Nanobody swaps against the BRCT domain of Mesoplasma florum DNA ligase

The target is the BRCT domain of DNA ligase from Mesoplasma florum.

Target sequence: NTESTISEKSFVITGTLSESRDYFKDIIELNNGKVIGSVSKKTDYVLAGENAGSKLTKAEELNVKVINEEEFFAILKGE

Starting nanobody, numbered sequentially along the chain: QVQLQESGGGLVQAGGSLRLSCAASGSIDDFDKMGWYRQAPGKQRELVAHSLIDNNTAYADSVKGRFTISRDNAKNTVYLQMNSLKPEDTAVYYCNAHSVSPGGRASHYWGQGTQVTVSS

Folding the sequences together gives this model.
């Protein structure tokens, strides 16, 4: 019995992605993940598009994993 | 140029069933995700279900146990079997497909929608 690979994981979405923020938020929430507004040490992922700003800098400072769209879908597929 | 075409919508009485289909034409690559969204009058569009290329599926709570998504990757087609329909399921249903190639180039496509109306 395997839950989604992102179940209960928290995401911050930042920068310009191929679709709207809400598009990715809906996918994350459909798979029992959570979307939050600010990066903390407890944040699991930052999903970053082009021109990501201070949230990307904060992720680096706090050693939070930063992923792009390719990596996001790979995680969803369990790769 | 990829085009998505939905079919299978219509008018049905509560408790009934419908099967939606969405076929992609013009595509030469598999999609990482195909999915169904719906939008009821006066409401925001919502994600109903999606299927990843490895057949990993997810559903909105409002449809779990009643709707089943499936895909035929050889045909680049996704289906939505909708059982035990309720008036609250009345909406335009949209097909969506999304792919990301190596190097992060993304492609995304939306169909024109198909009306599903569930009468009480």
């Amino acid at each position: 019995n395997t839950e989604s690979t992102i179940s209960e994981k928290s995401f911050v979405i930042t920068g310009t992605l191929s679709e709207s923020r809400d598009y990715f938020k809906d996918i994350i929430e459909l798979n029992n993940g959570k979307v939050i507004g600010s990066v903390s040490k407890k944040t699991d992922y930052v999903l970053a598009g082009e021109n990501a700003g201070s949230k990307l800098t904060k992720a680096e400072e706090l050693n939070v994993k930063v992923i792009n769209e390719e990596e996001f879908f790979a995680i969803l597929k369990g790769e | 140029q990829v085009q998505l075409q939905e079919s299978g919508g219509g008018l049905v009485q509560a408790g009934g069933s419908l099967r939606l289909s969405c076929a992609a034409s013009g595509s030469i690559d598999d999609f990482d995700k195909m999915g169904w969204y719906r939008q009821a009058p006066g409401k925001q569009r919502e994600l109903v279900a999606h299927s990843l290329i490895d057949n990993n599926t997810a559903y909105a709570d409002s449809v779990k146990g009643r709707f089943t998504i499936s895909r035929d990757n050889a045909k680049n087609t996704v289906y939505l079997q909708m059982n035990s329909l309720k008036p609250e399921d009345t909406a335009v249903y949209y097909c969506n497909a999304h792919s990301v190639s190596p190097g992060g180039r993304a492609s995304h496509y939306w169909g024109q929608g198909t009306q599903v109306t569930v009468s009480s």

Every structure and binding effect here is a computer prediction, with nothing measured at the bench.

1. Q: What happens to binding in the K33L+H98Y mutant? A: It likely goes up. In the binder's CDR1, Lys33 hydrogen bonds to target Tyr23 and touches Ile27, whereas leucine rests on target Phe73. In CDR3, His98 already meets target Tyr23 and Phe73. Tyrosine gives up the hydrogen bond to Tyr23 but keeps both ring contacts, adds Phe24 and hydrogen bonds to Ser18 and Glu69. Fuller coverage of this aromatic patch may explain the gain, though neither swap can claim it alone. This mutant becomes the current lead.

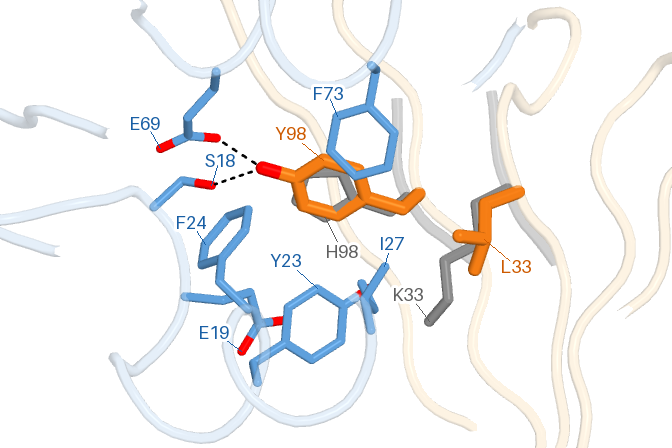
K33L+H98Y near target Tyr23, Phe24 and Phe73, with old side chains gray, new ones orange and target residues blue. Dashes in these pictures mark polar contacts in a single prediction; some don't hold up in repeat predictions, and the text doesn't count them.

2. Q: Before I order N56S+A58L, does it hurt binding? A: Yes, predicted binding suffers badly. In the lead's CDR2, Asn56 has no stable contact and Ala58 sits against target Leu30. Leucine may be too bulky for that spot, but the mutant's pose is too uncertain to interpret and the swaps come as a pair. Both are dropped.

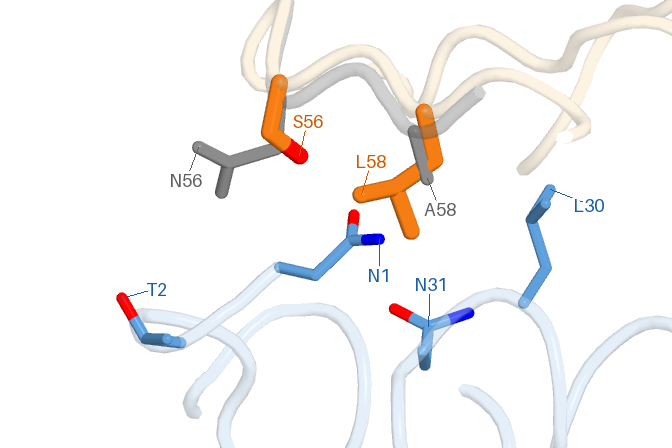
N56S+A58L, with target Leu30 and Asn31.

3. Q: If N96Y went into the binder, would the complex be more or less stable? A: Much less stable, by prediction. Like Asn96, the new CDR3 tyrosine touches and hydrogen bonds to target Tyr23. Binder His108 gains a contact with that ring, while binder Tyr98 loses target Ser18, Tyr23 and Phe24. Crowding by the larger side chain is a plausible cause. Asn96 stays.

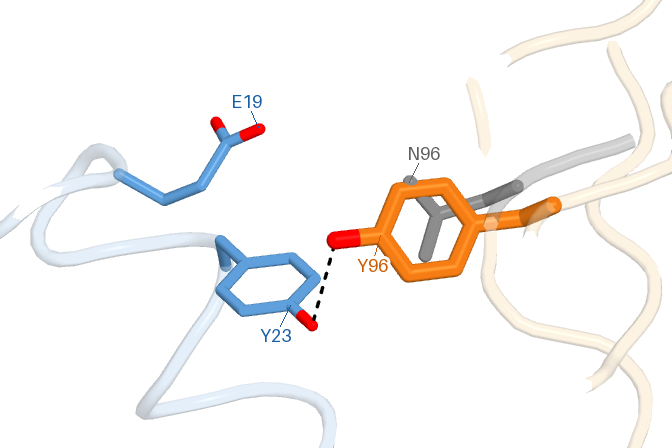
N96Y, with target Glu19 and Tyr23.

4. Q: Does S101N outperform the current lead? A: No, they are predicted to perform alike. Ser101 in CDR3 only grazes target Glu70, and asparagine finds no lasting partner. Binder His108 picks up target Tyr23 while binder Tyr98 loses the same contacts as with N96Y, so those losses alone probably don't explain that mutant's fall. The lead is unchanged.

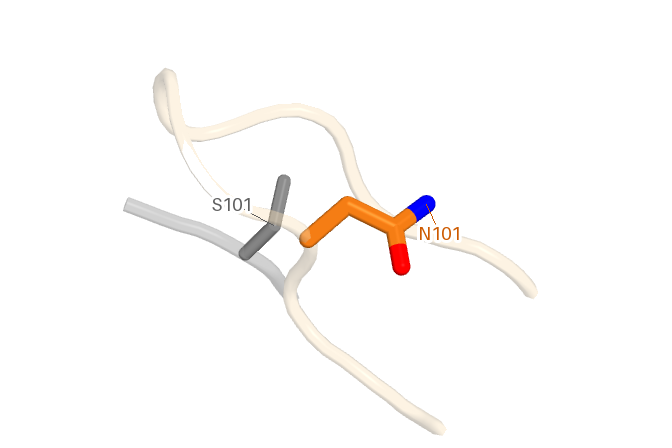
S101N, with no target residue near enough to draw.

5. Q: Can you tell me whether Y98W+S101G damages the interface? A: Yes, binding likely suffers. Of binder Tyr98's target contacts, tryptophan retains only Phe73, losing Tyr23, Phe24 and the hydrogen bonds to Ser18 and Glu69. Gly101 makes no steady contact, and binder Asp32 adds packing against target Lys77. The larger ring may fit poorly, although glycine could also loosen CDR3. Neither swap is kept.

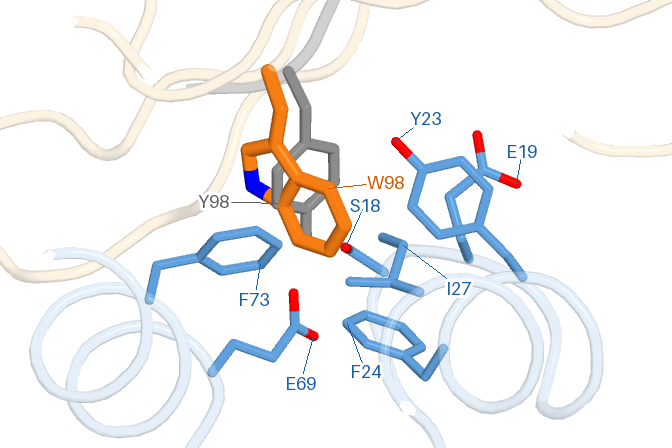
Y98W, with target Tyr23, Phe24, Glu69 and Phe73.

6. Q: What's the binding verdict on N56F? A: Indifferent, with no real change predicted. Where Asn56 has no regular partner, phenylalanine reaches from CDR2 to target Glu3 and Ser4. These polar residues near the chain's start presumably offer a hydrophobic ring little reward. The lead keeps Asn56.

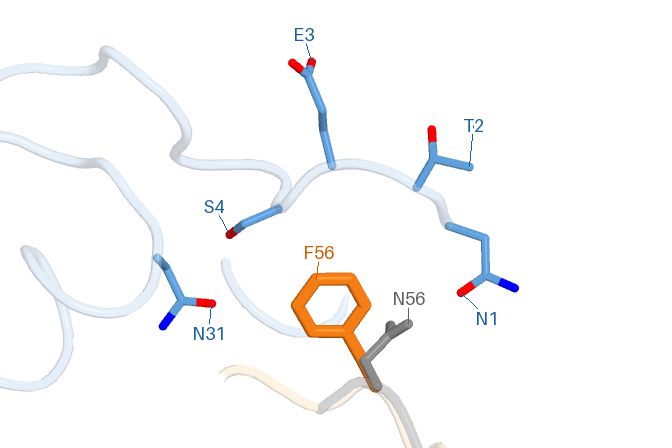
N56F, with target Glu3 and Ser4.

7. Q: What happens to binding with Y59L? A: It likely stays put. Tyrosine and leucine at this CDR2 position both just brush target Leu30, which suggests that the side chain lies at the interface's margin. The swap is left behind.

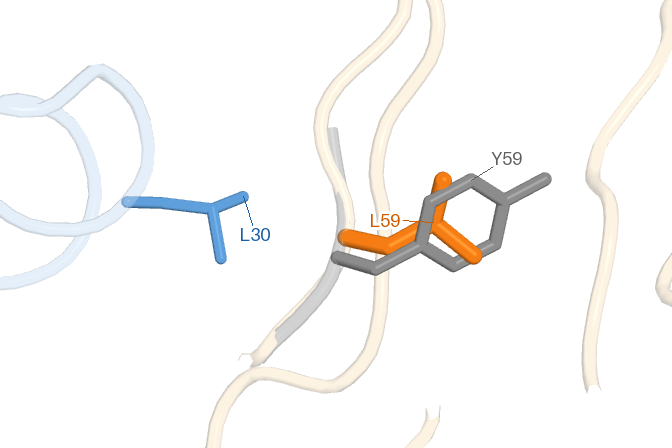
Y59L, with target Leu30.

8. Q: Before G103R goes on the order sheet, does it hurt binding? A: No, it is essentially neutral in the prediction. Gly103 in CDR3 makes a backbone hydrogen bond to target Glu70. Arginine loses it and forms no steady salt bridge in return. Binder His108 gains target Tyr23, while binder Tyr98 lets go of Ser18, Tyr23 and Phe24. The contacts don't show why this evens out, and Gly103 remains.

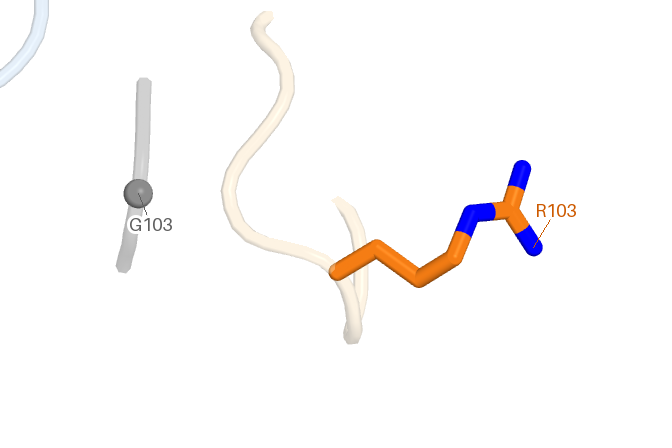
G103R, with the old binder overlaid on the new pose and no target residue close enough to draw.

9. Q: Would V100I make the complex more or less stable? A: More stable, according to the prediction. In the current lead's CDR3, Val100 lies against target Glu70, and isoleucine spans both Glu69 and Glu70. Its extra carbon probably improves packing along the nonpolar stems of these glutamates. The gain comes even though binder Tyr98 loses target Ser18 and Phe24. This mutant takes over as the lead.

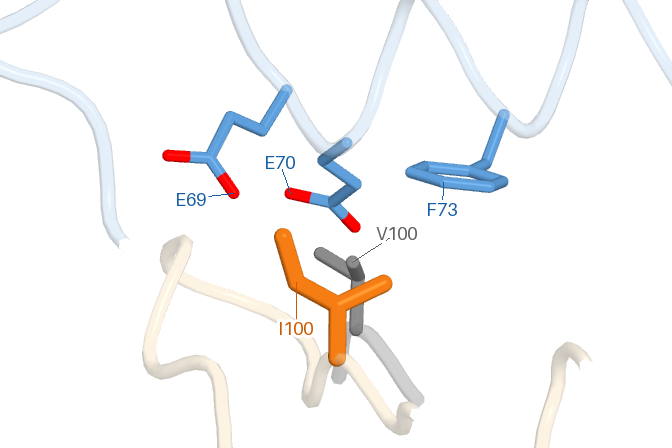
V100I, with target Glu69, Glu70 and Phe73.

10. Q: Does P102R bind better than the current lead? A: No, their computed binding is similar. Proline and arginine at this CDR3 position each only skim target Glu70, and binder Gly103 loses its backbone hydrogen bond to that residue. A positive charge merely near an acid seems to offer little. Pro102 is retained.

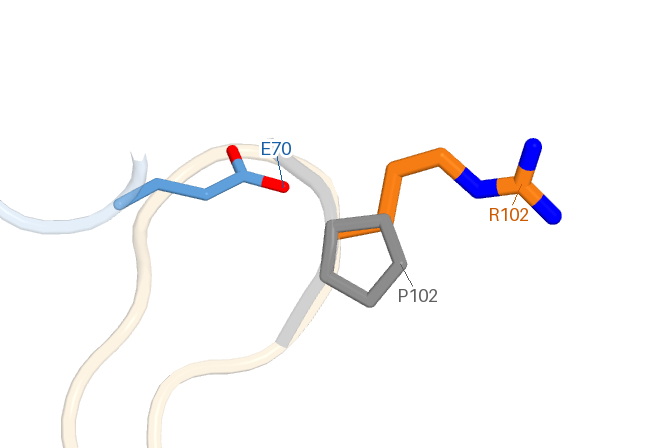
P102R, with target Glu70.

11. Q: Does L33Y+Y98L damage the interface? A: Yes, binding is expected to weaken. Binder Tyr33 keeps leucine's contact with target Phe73 and adds Ile27. Binder Leu98 still meets target Tyr23 and Phe73 but cannot hydrogen bond to Glu69. Binder His50 also loses target Ile27, and binder Ile100 loses Glu69. Either added bulk at 33 or the missing ring at 98 could be responsible. The lead stands.

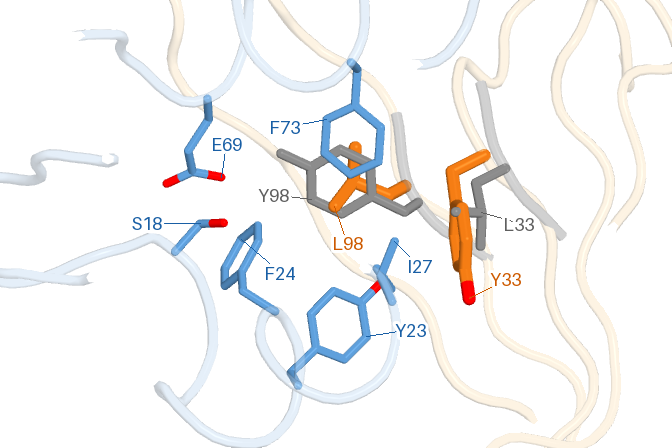
L33Y+Y98L, with target Tyr23, Ile27, Glu69 and Phe73.

12. Q: What's the verdict on D54A? A: Indifferent, as predicted binding hardly moves. Asp54 in CDR2 makes only glancing contact with target Lys77, and alanine has no steady contact. Despite their opposite charges, the aspartate and lysine apparently gain little from each other. The swap is not adopted.

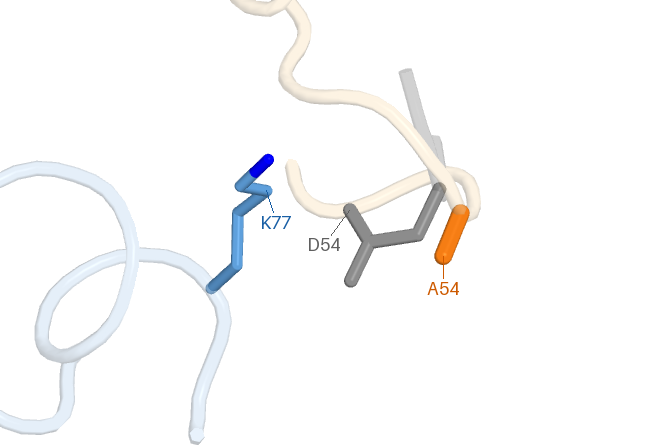
D54A, with target Lys77.

13. Q: What happens to binding in the I53D+Y98F mutant? A: It likely holds level. In CDR2, aspartate loses Ile53's faint contact with target Lys77. Binder Phe98 keeps target Phe73 but loses Tyr23 and the hydrogen bond to Glu69. Elsewhere, binder Leu33 slips off Phe73, and binder Asn56 gains a hydrogen bond to the backbone of target Leu76, perhaps compensating. Neither swap carries forward.

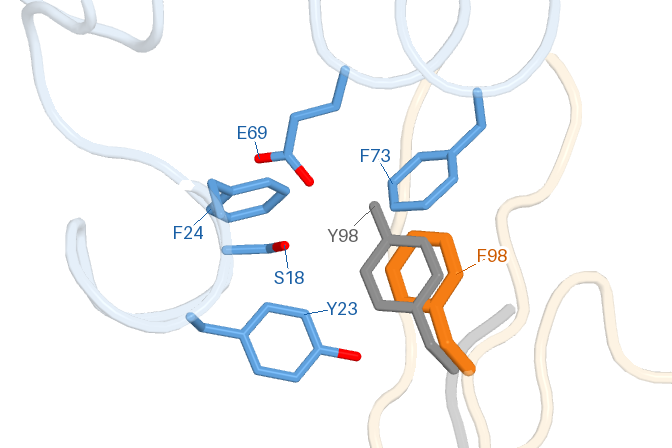
Y98F, with target Tyr23, Glu69 and Phe73.

14. Q: Before I order Y59M, will it hurt binding? A: No, it is predicted to be about neutral. Binder Tyr59's light touch on target Leu30 gives way to a backbone hydrogen bond with target Asn1. As with leucine, the side chain here seems to matter little, and the lead keeps its tyrosine.

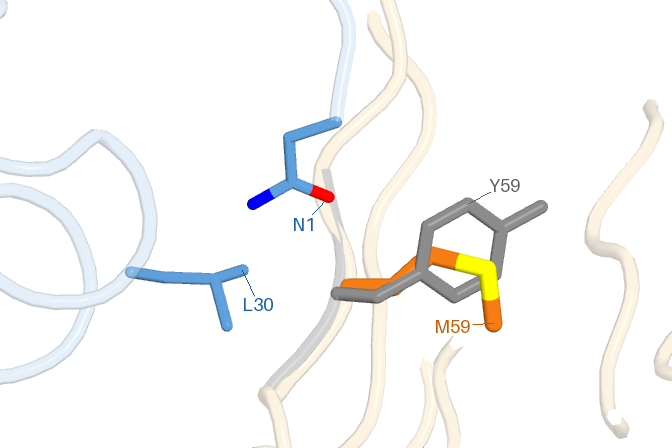
Y59M, with target Asn1 and Leu30.

15. Q: With L52I+P102Y, is the complex more or less stable? A: Less stable, in the model. Isoleucine in CDR2 meets target Leu76 and Lys77, just as Leu52 does. Binder Tyr102 loses proline's slight contact with target Glu70, and binder Gly103 loses its hydrogen bond there. P102R sheds that bond without penalty, so the contacts leave this decline unexplained. Both swaps are discarded.

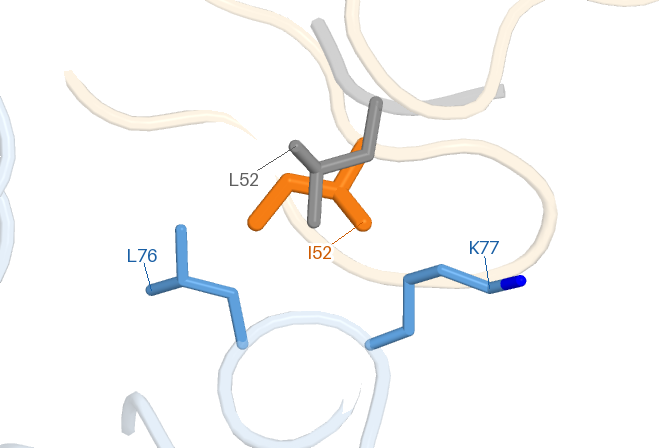
L52I, with target Leu76 and Lys77.

16. Q: Does H108S outperform the current lead? A: Yes, it is predicted to. His108 in CDR3 lies against target Ser18 and Glu19, hydrogen bonding to the Ser18 backbone. Serine leaves Ser18, stays against Glu19 and forms a hydrogen bond with it. A small hydroxyl side chain may suit this acidic loop residue better than a ring does. This mutant is the new lead.

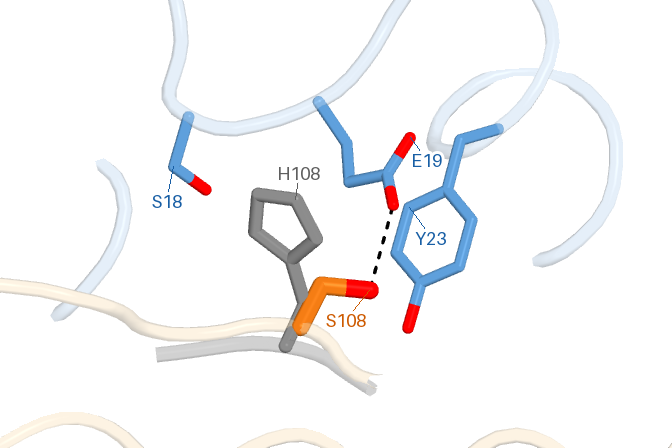
H108S, with target Ser18, Glu19 and Tyr23.

17. Q: Can you tell me whether Y98F alone damages the interface? A: No, binding likely holds. Without the hydroxyl, binder residue 98 loses its hydrogen bond to target Glu69, but the ring stays on Tyr23 and Phe73 and adds Phe24. Ring packing therefore seems to matter more than that bond. The lead keeps Tyr98.

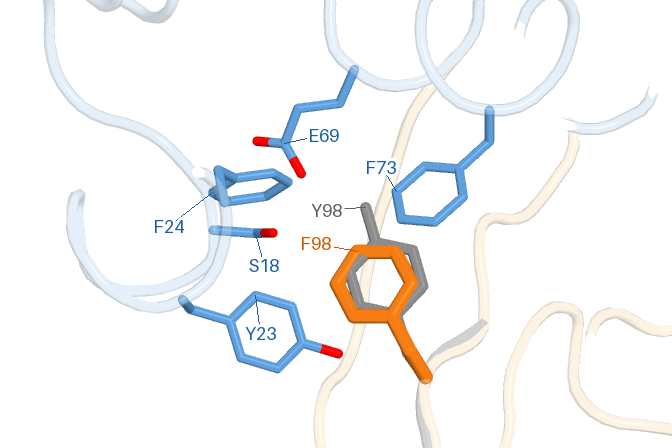
Y98F, with target Tyr23, Phe24, Glu69 and Phe73.

18. Q: What's the binding verdict on N96L? A: Unfavorable, with weaker binding predicted. Leucine still touches target Tyr23 but cannot make binder Asn96's hydrogen bond. The binder also loses contacts from Tyr37 to target Tyr23 and from His50 to target Ile27, plus Trp110's hydrogen bond to target Glu19. Since tyrosine keeps the bond to Tyr23 and also loses ground, this position appears to need compactness as well as polarity. Asn96 stays.

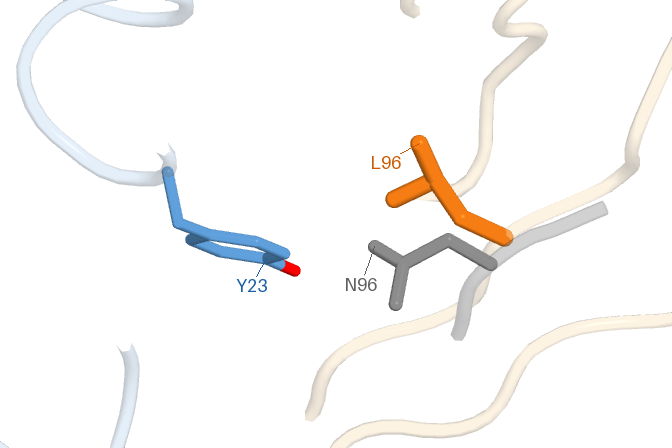
N96L, with target Tyr23.

19. Q: What happens to binding with S101K? A: It likely stays where it is. Like binder Ser101, lysine only grazes target Glu70. It forms no salt bridge, echoing the arginines at 102 and 103, and is not kept.

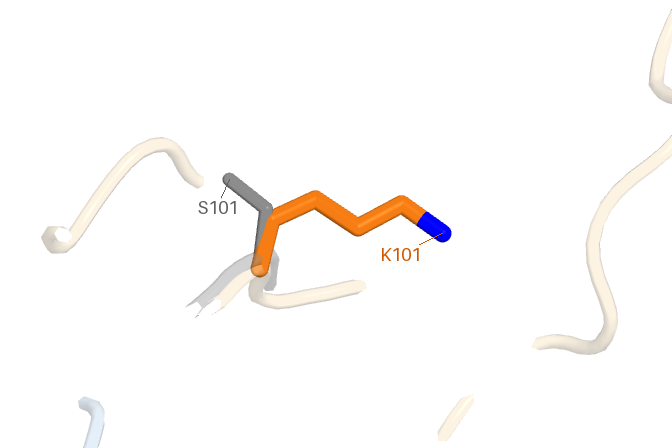
S101K, with no target residue within drawing range.

The best design overall is mutant 16, carrying K33L+H98Y+V100I+H108S. Its interface is modelled with confidence, and its predicted binding is far better than the starting nanobody's.

Final sequence: QVQLQESGGGLVQAGGSLRLSCAASGSIDDFDLMGWYRQAPGKQRELVAHSLIDNNTAYADSVKGRFTISRDNAKNTVYLQMNSLKPEDTAVYYCNAYSISPGGRASSYWGQGTQVTVSS

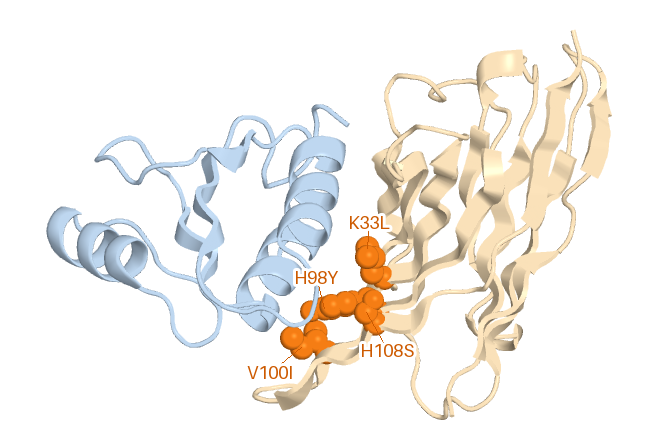
The final complex, with the target pale blue, the binder pale orange and side chains changed from the start as orange spheres.

So what does this target want? The predictions favor close packing around its Tyr23 and Phe73. On the binder, that means tyrosine or phenylalanine at 98, compact polar asparagine at 96, and Leu33 and framework Tyr37 alongside. They also favor isoleucine at 100 against target Glu69 and Glu70, and a small serine at 108, which joins framework Trp110 in hydrogen bonding to target Glu19.

The other modelled contacts are worth preserving, though none is tested alone. Binder Leu47, His50 and Ala58 cover the target helix from Asp26 to Asn31, binder Leu52 lies against target Leu76 and Lys77, and binder Asp32 forms a salt bridge with Lys77.

The predictions argue against large or purely hydrophobic side chains at 96. Tryptophan or leucine at 98, leucine at 58 and isoleucine at 52 also call for caution, although each loses ground only as part of a pair. Single swaps at 54, 56 and 59, and positive charges at 101 to 103, bring no predicted gain.